# A helical minibinder against the calponin-homology domain of calponin-2

The target was the calponin-homology domain of human calponin-2: PQKEAELRTWIEGLTGLSIGPDFQKGLKDGTILCTLMNKLQPGSVPKINRSMQNWHQLENLSNFIKAMVSYGMNPVDLFEANDLFESGNMTQVQVSLLALAGKAK

The starting design was a minibinder of 63 residues: NFNEEDEADGGLNPGERARQLREVMAFIRRLMRMLRNSKSPDARIVLRRLIREFESFYRKMAQ

Folding the sequences together gives this model.
């Protein structure tokens, strides 16, 4: 809960977007996270899908993950798209976002 | 539901499913091309993981 609150403050502050009451559901379509990466490294995610189709949202997440690699993240700190999209491993999602925040400082 | 078939009544008729399957396969092929051309070990690890993940999604959608 404390780590999630810190991430909310950081992500919402940088993007100007609201995640909403459910952390997983708010991030699952990938739009906020792709926006975050463009704030950290302009142009890193040039296309963000605004579709409700599952595969478009998963593509957003994959593009976010690729952008984190380009930003210099260690693969062991990354999450897989389904970790977030299907709540498969929200702990790893938090680990990844905390590592990203640490790298951005 | 990346790993399980959901009831997908809300938007996937057979023609639309076929189109999406073609688009996902095209995306997988782009990832494979990126993997073939990548010399970065970290990028290759992540690309292999993404390819596997989307191949699984493809198989689930095709069922």
């Amino acid at each position: 809960p404390q780590k999630e609150a810190e991430l909310r403050t950081w992500i919402e502050g940088l993007t100007g977007l609201s995640i909403g009451p459910d952390f997983q559901k708010g991030l699952k379509d990938g739009t906020i996270l792709c926006t975050l990466m463009n704030k950290l490294q302009p142009g890193s995610v040039p296309k963000i899908n605004r579709s409700m189709q599952n595969w478009h949202q998963l593509e957003n997440l994959s593009n976010f993950i690729k952008a984190m690699v380009s930003y210099g993240m260690n693969p062991v700190d990354l999450f897989e798209a389904n970790d977030l999209f299907e709540s498969g491993n929200m702990t790893q999602v938090q680990v990844s976002l905390l590592a990203l925040a640490g790298k951005a400082k | 539901n990346f790993n399980e078939e959901d009831e997908a009544d809300g938007g996937l008729n057979p023609g639309e499913r076929a189109r999406q399957l073609r688009e996902v396969m095209a995306f997988i092929r782009r990832l494979m091309r990126m993997l073939r051309n990548s010399k970065s070990p970290d990028a290759r690890i992540v690309l292999r993981r993404l390819i596997r993940e989307f191949e699984s999604f493809y198989r689930k959608m095709a069922q």

The site on the target centred on a helical stretch bearing Trp55, Leu58, Glu59, Ser62, Lys66 and Val69, bordered by the loop residues Gln53, Pro75, Leu78 and Glu80 and the helical residues Ala81 and Asn82. All structures and binding outcomes described here were computed rather than measured.

The starting design, which served as the first lead, met this site with two helices. The first gathered Gln20, Glu23, Val24 and Phe27 around target Trp55. The second ran from binder Asp42, beside target Pro75, to binder Phe54 and Phe57, beside target Leu58.

## The aromatic contacts and their margins

In trial 1, the predicted change in binding for asparagine 3 to serine and phenylalanine 54 to glutamine was a decrease. Binder Asn3 lay in a loop with no lasting target contact, whereas Phe54, on the second helix, rested against target Leu58 and Ser62. The variant could not be placed reliably on the target. A polar amide was probably a poor replacement for a ring that covered a leucine, although the two substitutions were not tested separately. Neither was kept.

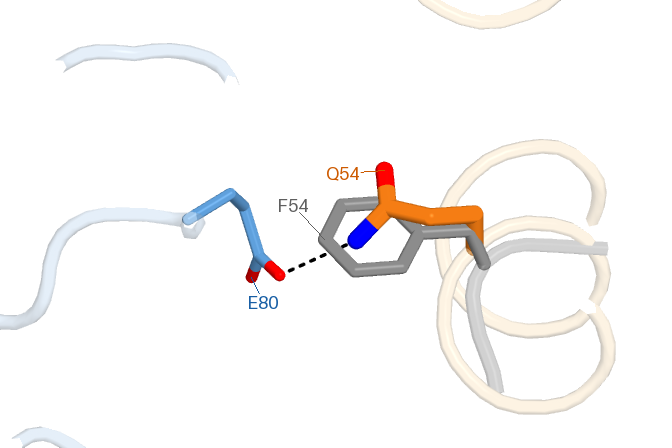
Phenylalanine 54 to glutamine is shown near target Glu80, with the old binder laid onto the new pose, the old side chain in gray, the new one in orange and the target residue in blue. Throughout, dashed lines are the polar contacts of just the one model drawn; the text goes by what most predictions agree on, which may be fewer bonds.

In trial 2, given glutamate 23 to isoleucine and phenylalanine 57 to isoleucine, predicted binding dropped sharply. Binder Glu23 had lain against target Trp55 and formed a hydrogen bond to it, while binder Phe57 had contacted target Asn54, Trp55 and Leu58. No dependable complex emerged, and the pair was discarded. Isoleucine offers neither a hydrogen-bonding side chain nor a broad aromatic face, so both helices may have lost part of their hold on the tryptophan.

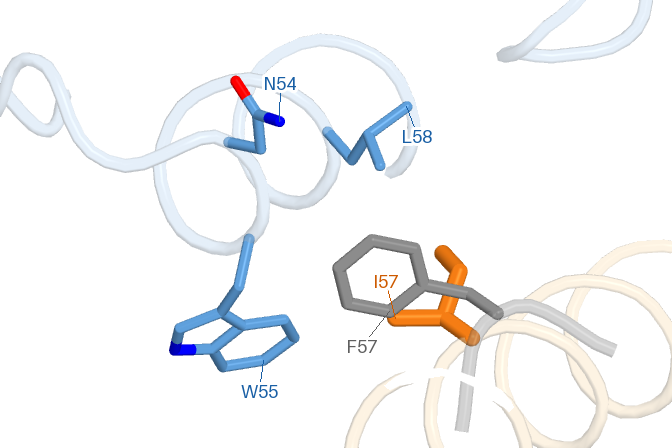
Phenylalanine 57 to isoleucine is shown with target Asn54, Trp55 and Leu58.

In trial 3, methionine 34 to tyrosine and isoleucine 45 to tryptophan, when placed in the current lead, shifted predicted binding very unfavorably. Binder Met34, on the first helix, had only grazed target Lys66, and binder Ile45, on the second, had just reached target Pro75. The variant had no well-defined position on the target and was set aside. These marginal sites may have been unable to accommodate large rings, but the slight original contacts did not explain so large a loss.

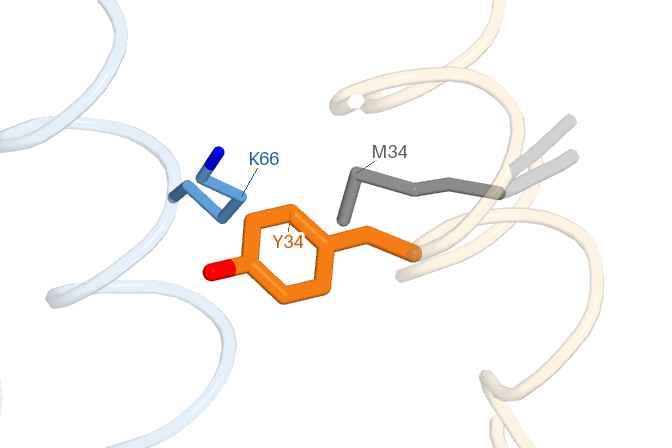
Methionine 34 to tyrosine is shown with target Lys66.

For trial 4, the computed effect of glutamine 20 to threonine and methionine 34 to tyrosine was a large decrease in binding. Binder Gln20 had formed a hydrogen bond to target Gln53 and leaned on target Trp55. Threonine is shorter and less suited to a helix, and might have sustained neither contact, though the modelled complex was too uncertain to show this. Tyr34, which again replaced a light contact with target Lys66, could equally have been responsible. The current lead stood.

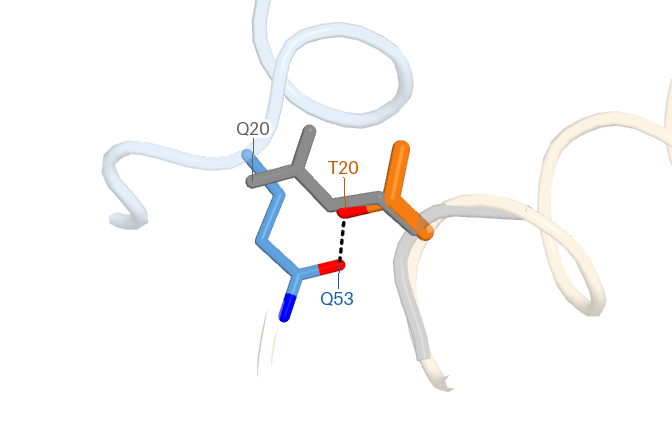
Glutamine 20 to threonine is shown with target Gln53, the old binder superimposed on the new pose.

In trial 5, with phenylalanine 2 to asparagine and phenylalanine 54 to threonine, predicted binding fell steeply. Binder Phe2, in a loop, had merely brushed target Glu86, so the ring against target Leu58 and Ser62 seemed the likelier loss. The variant found no reliable placement and was dropped. Both polar replacements of binder Phe54 had now accompanied a decline, suggesting a need for hydrophobic bulk there.

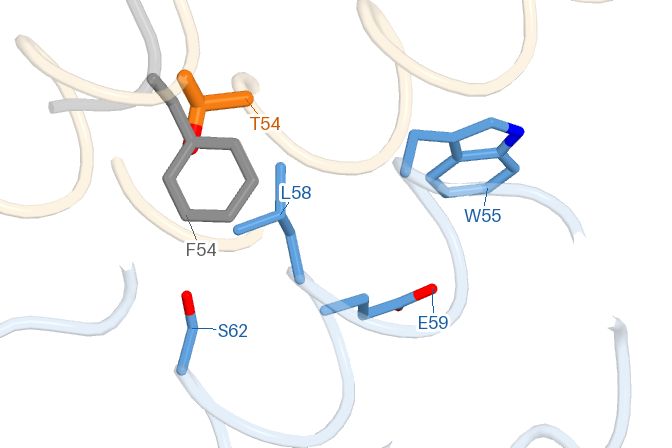
Phenylalanine 54 to threonine is shown with target Trp55, Leu58, Glu59 and Ser62.

## The polar contacts and the surroundings of target Trp55

In trial 6, leucine 31 to tryptophan and glutamate 53 to methionine, introduced into the current lead, moved predicted binding strongly downward. Binder Leu31, on the first helix, had made glancing contact with target Lys66. Binder Glu53, on the second, had lain against target Ala81 and the like-charged Glu80, with hydrogen bonds to the backbone of Ala81 and Asn82. Methionine would remove the repulsion but also those bonds, while tryptophan might crowd its neighbors. Without a trustworthy pose these effects could not be distinguished, and neither substitution was retained.

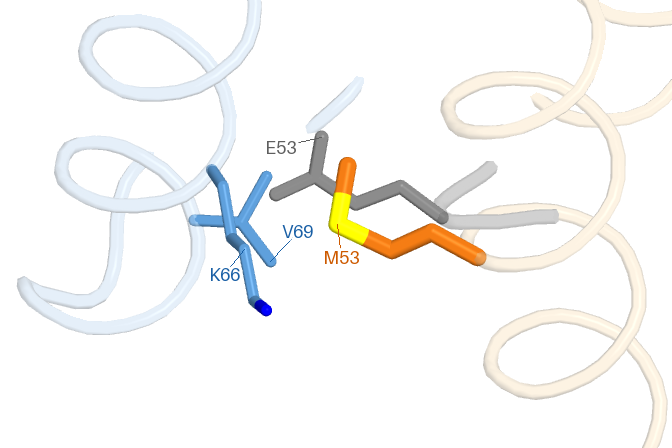
Glutamate 53 to methionine is shown with target Lys66 and Val69, the old binder laid onto the new pose.

In trial 7, the predicted result of glutamine 20 to tyrosine and arginine 49 to phenylalanine was a large decrease in binding. Both original side chains had made hydrogen bonds, binder Gln20 to target Gln53 and binder Arg49, from the second helix, to the backbone of target Pro75. Phenylalanine cannot replace such a bond, and a rigid tyrosine may not have reproduced the geometry of glutamine. The new contacts remained undetermined, and the current lead was unchanged.

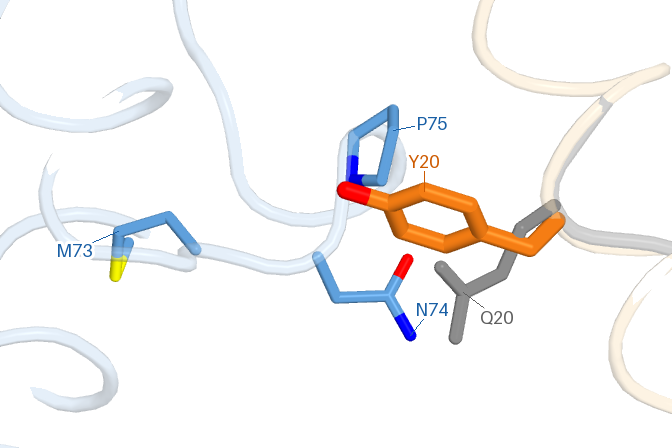
Glutamine 20 to tyrosine is shown with target Met73, Asn74 and Pro75, the old binder superimposed on the new pose.

In trial 8, given phenylalanine 27 to threonine and leucine 47 to aspartate, predicted binding stayed about level. Binder Phe27 had covered target Trp55, Glu59 and Ser62, whereas Thr27 only skimmed Trp55 and Glu59. On the second helix, Asp47 turned a faint contact with target Lys66 into a salt bridge. Elsewhere, binder Gln20 and Arg49 settled against target Gln53 and Glu80, respectively, and binder Val46 lost its packing with target Pro75. The gains plausibly offset the losses, but the pair was not carried forward.

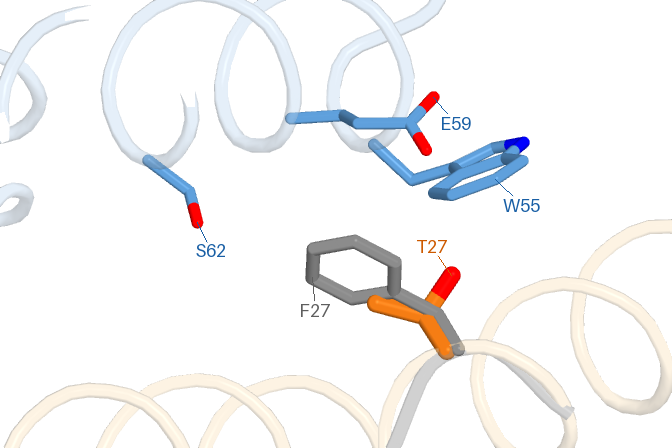
Phenylalanine 27 to threonine is shown with target Trp55, Glu59 and Ser62.

In trial 9, glutamine 20 to threonine and valine 24 to phenylalanine, placed in the current lead, shifted modelled binding very unfavorably. The original residues, a turn apart on the first helix, had both pressed against target Trp55. The variant could not be positioned with confidence and was rejected. Phenylalanine may have overfilled the space beside the tryptophan, and Thr20 may again have forfeited the hydrogen bond to target Gln53.

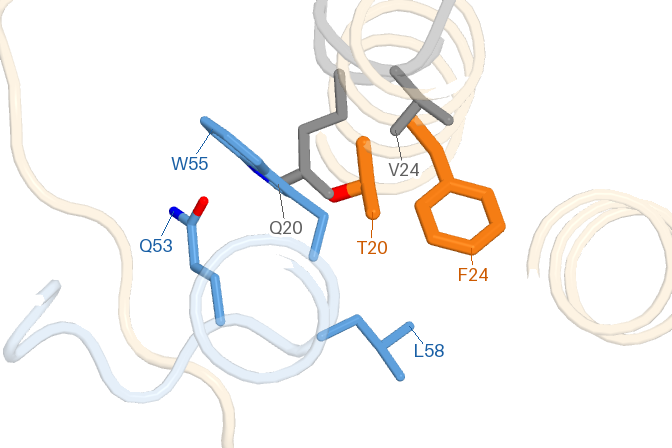
Valine 24 to phenylalanine and glutamine 20 to threonine are shown with target Gln53, Trp55 and Leu58.

For trial 10, the computed change in binding for leucine 31 to tryptophan and glutamate 53 to histidine was a large decrease. No credible pose showed whether histidine preserved the bonds to the backbone of target Ala81 and Asn82. Because trial 6 had also placed tryptophan at binder position 31, originally near target Lys66, that substitution was a possible common cause, and neither trial isolated position 53. The starting design remained the current lead.

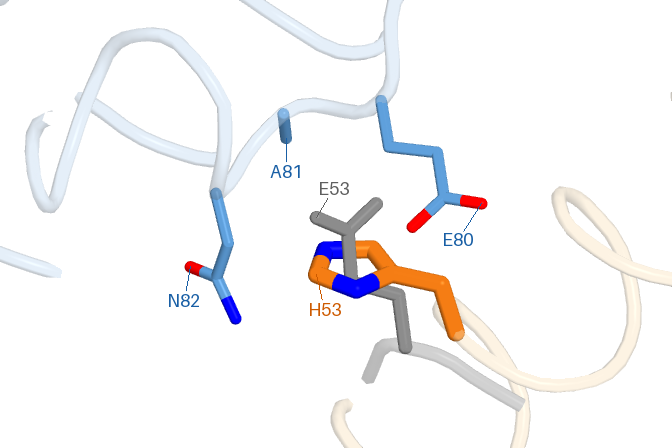
Glutamate 53 to histidine is shown with target Glu80, Ala81 and Asn82.

## The binder loops and the second helix

In trial 11, given leucine 12 to glycine and asparagine 13 to glycine, predicted binding rose. These positions lay in the loop before the first helix and had no persistent target contact before or after substitution. Nearby, however, binder Glu16 gained a hydrogen bond to target Gln53. A more flexible loop may have let the start of the helix adjust, an indirect effect that the contacts alone could not establish. Both glycines entered the current lead.

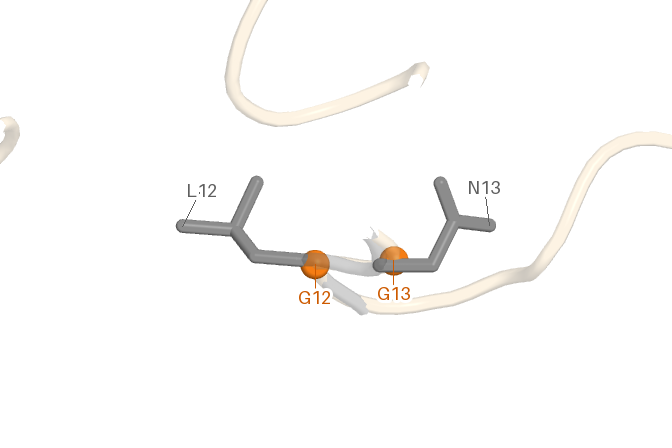
Leucine 12 to glycine and asparagine 13 to glycine are shown, with no target residue near enough to be drawn.

In trial 12, alanine 43 to isoleucine and methionine 61 to tryptophan, added to the current lead, produced a large unfavorable shift in predicted binding. At opposite ends of the second helix, binder Ala43 had scarcely met target Val69 and binder Met61 had lightly touched target Trp55. The variant had no reliable bound arrangement and was not kept. As in trial 3, enlarging marginal residues may have disturbed the seating of the helices.

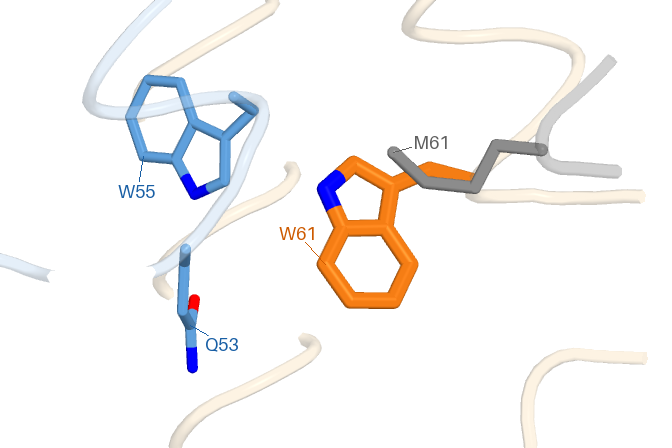
Methionine 61 to tryptophan is shown with target Gln53 and Trp55.

In trial 13, the predicted change in binding for lysine 39 to serine and phenylalanine 57 to tyrosine was an increase. Binder position 39, in the loop between the helices, made no stable target contact in either form. Tyr57 lay against target Trp55 and Leu58, as Phe57 had in the current lead, and binder Leu31 now packed against target Lys66. Unlike the isoleucine of trial 2, tyrosine preserved the aromatic face, which probably explained why it was tolerated, but the source of the gain was unclear. Both substitutions were carried forward.

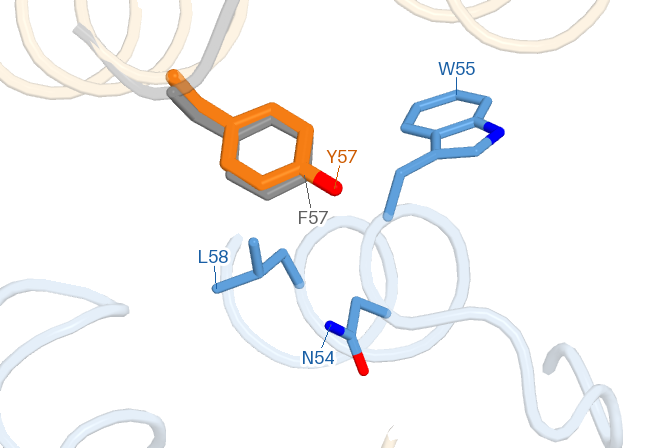
Phenylalanine 57 to tyrosine is shown with target Asn54, Trp55 and Leu58.

In trial 14, with alanine 8 to glutamate and glutamate 53 to phenylalanine, predicted binding rose. Binder position 8 remained a loop residue without steady target contact. Phe53 gave up the hydrogen bonds to target Ala81 and Asn82, removed the negative charge beside target Glu80, and rested against target Leu58, Ala81 and Asn82. Binder Leu31 lost its packing with target Lys66. Relief of repulsion and added nonpolar contact plausibly outweighed these losses. Methionine and histidine had also removed the charge, but only alongside Trp31, which may have masked any benefit. Both new substitutions were kept.

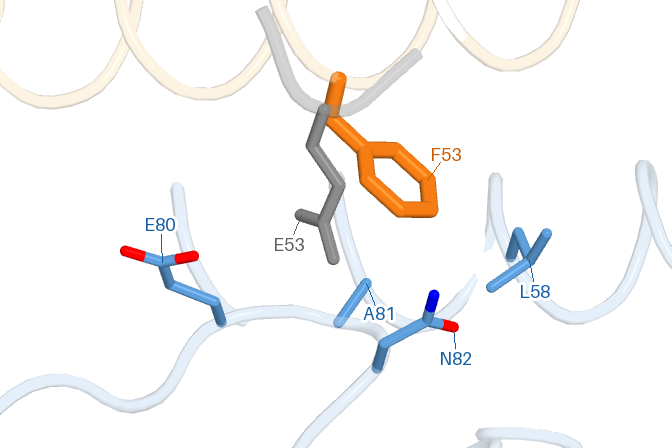
Glutamate 53 to phenylalanine is shown with target Leu58, Glu80, Ala81 and Asn82.

## The interface as a whole

The best design was the product of trial 14: NFNEEDEEDGGGGPGERARQLREVMAFIRRLMRMLRNSSSPDARIVLRRLIRFFESYYRKMAQ

It carried Glu8, Gly12, Gly13, Ser39, Phe53 and Tyr57, had a confidently modelled interface, and was predicted to bind far better than the starting design.

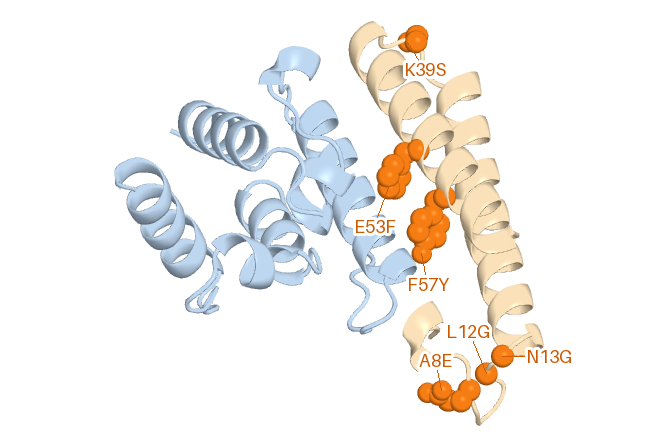
The whole final complex is shown with the target in pale blue, the binder in pale orange and the side chains that differ from the start as orange spheres.

The predictions favored aromatic side chains at binder positions 53, 54 and 57, grouped around target Leu58, with target Trp55 enclosed by binder Gln20, the hydrogen-bonding Glu23, the compact Val24, Phe27 and Tyr57. Aliphatic binder residues extended this surface, Val46 over target Val69, Pro75 and Leu78, and Leu50 over target Ser62 and Lys66. Polar support in the best design came from a hydrogen bond between binder Glu16 and target Gln53 and a salt bridge between binder Arg30 and target Glu59.

Since substitutions always came in pairs, preferences at single positions remained inferences. Within that limit, the predictions favored a flexible loop before the first helix and an uncharged ring in place of the carboxylate near target Glu80. They disfavored small polar residues at binder position 54, loss of the ring at 57, the replacements tried at 20, 23 and 24, and added bulk at the marginal positions 31, 34, 43, 45 and 61.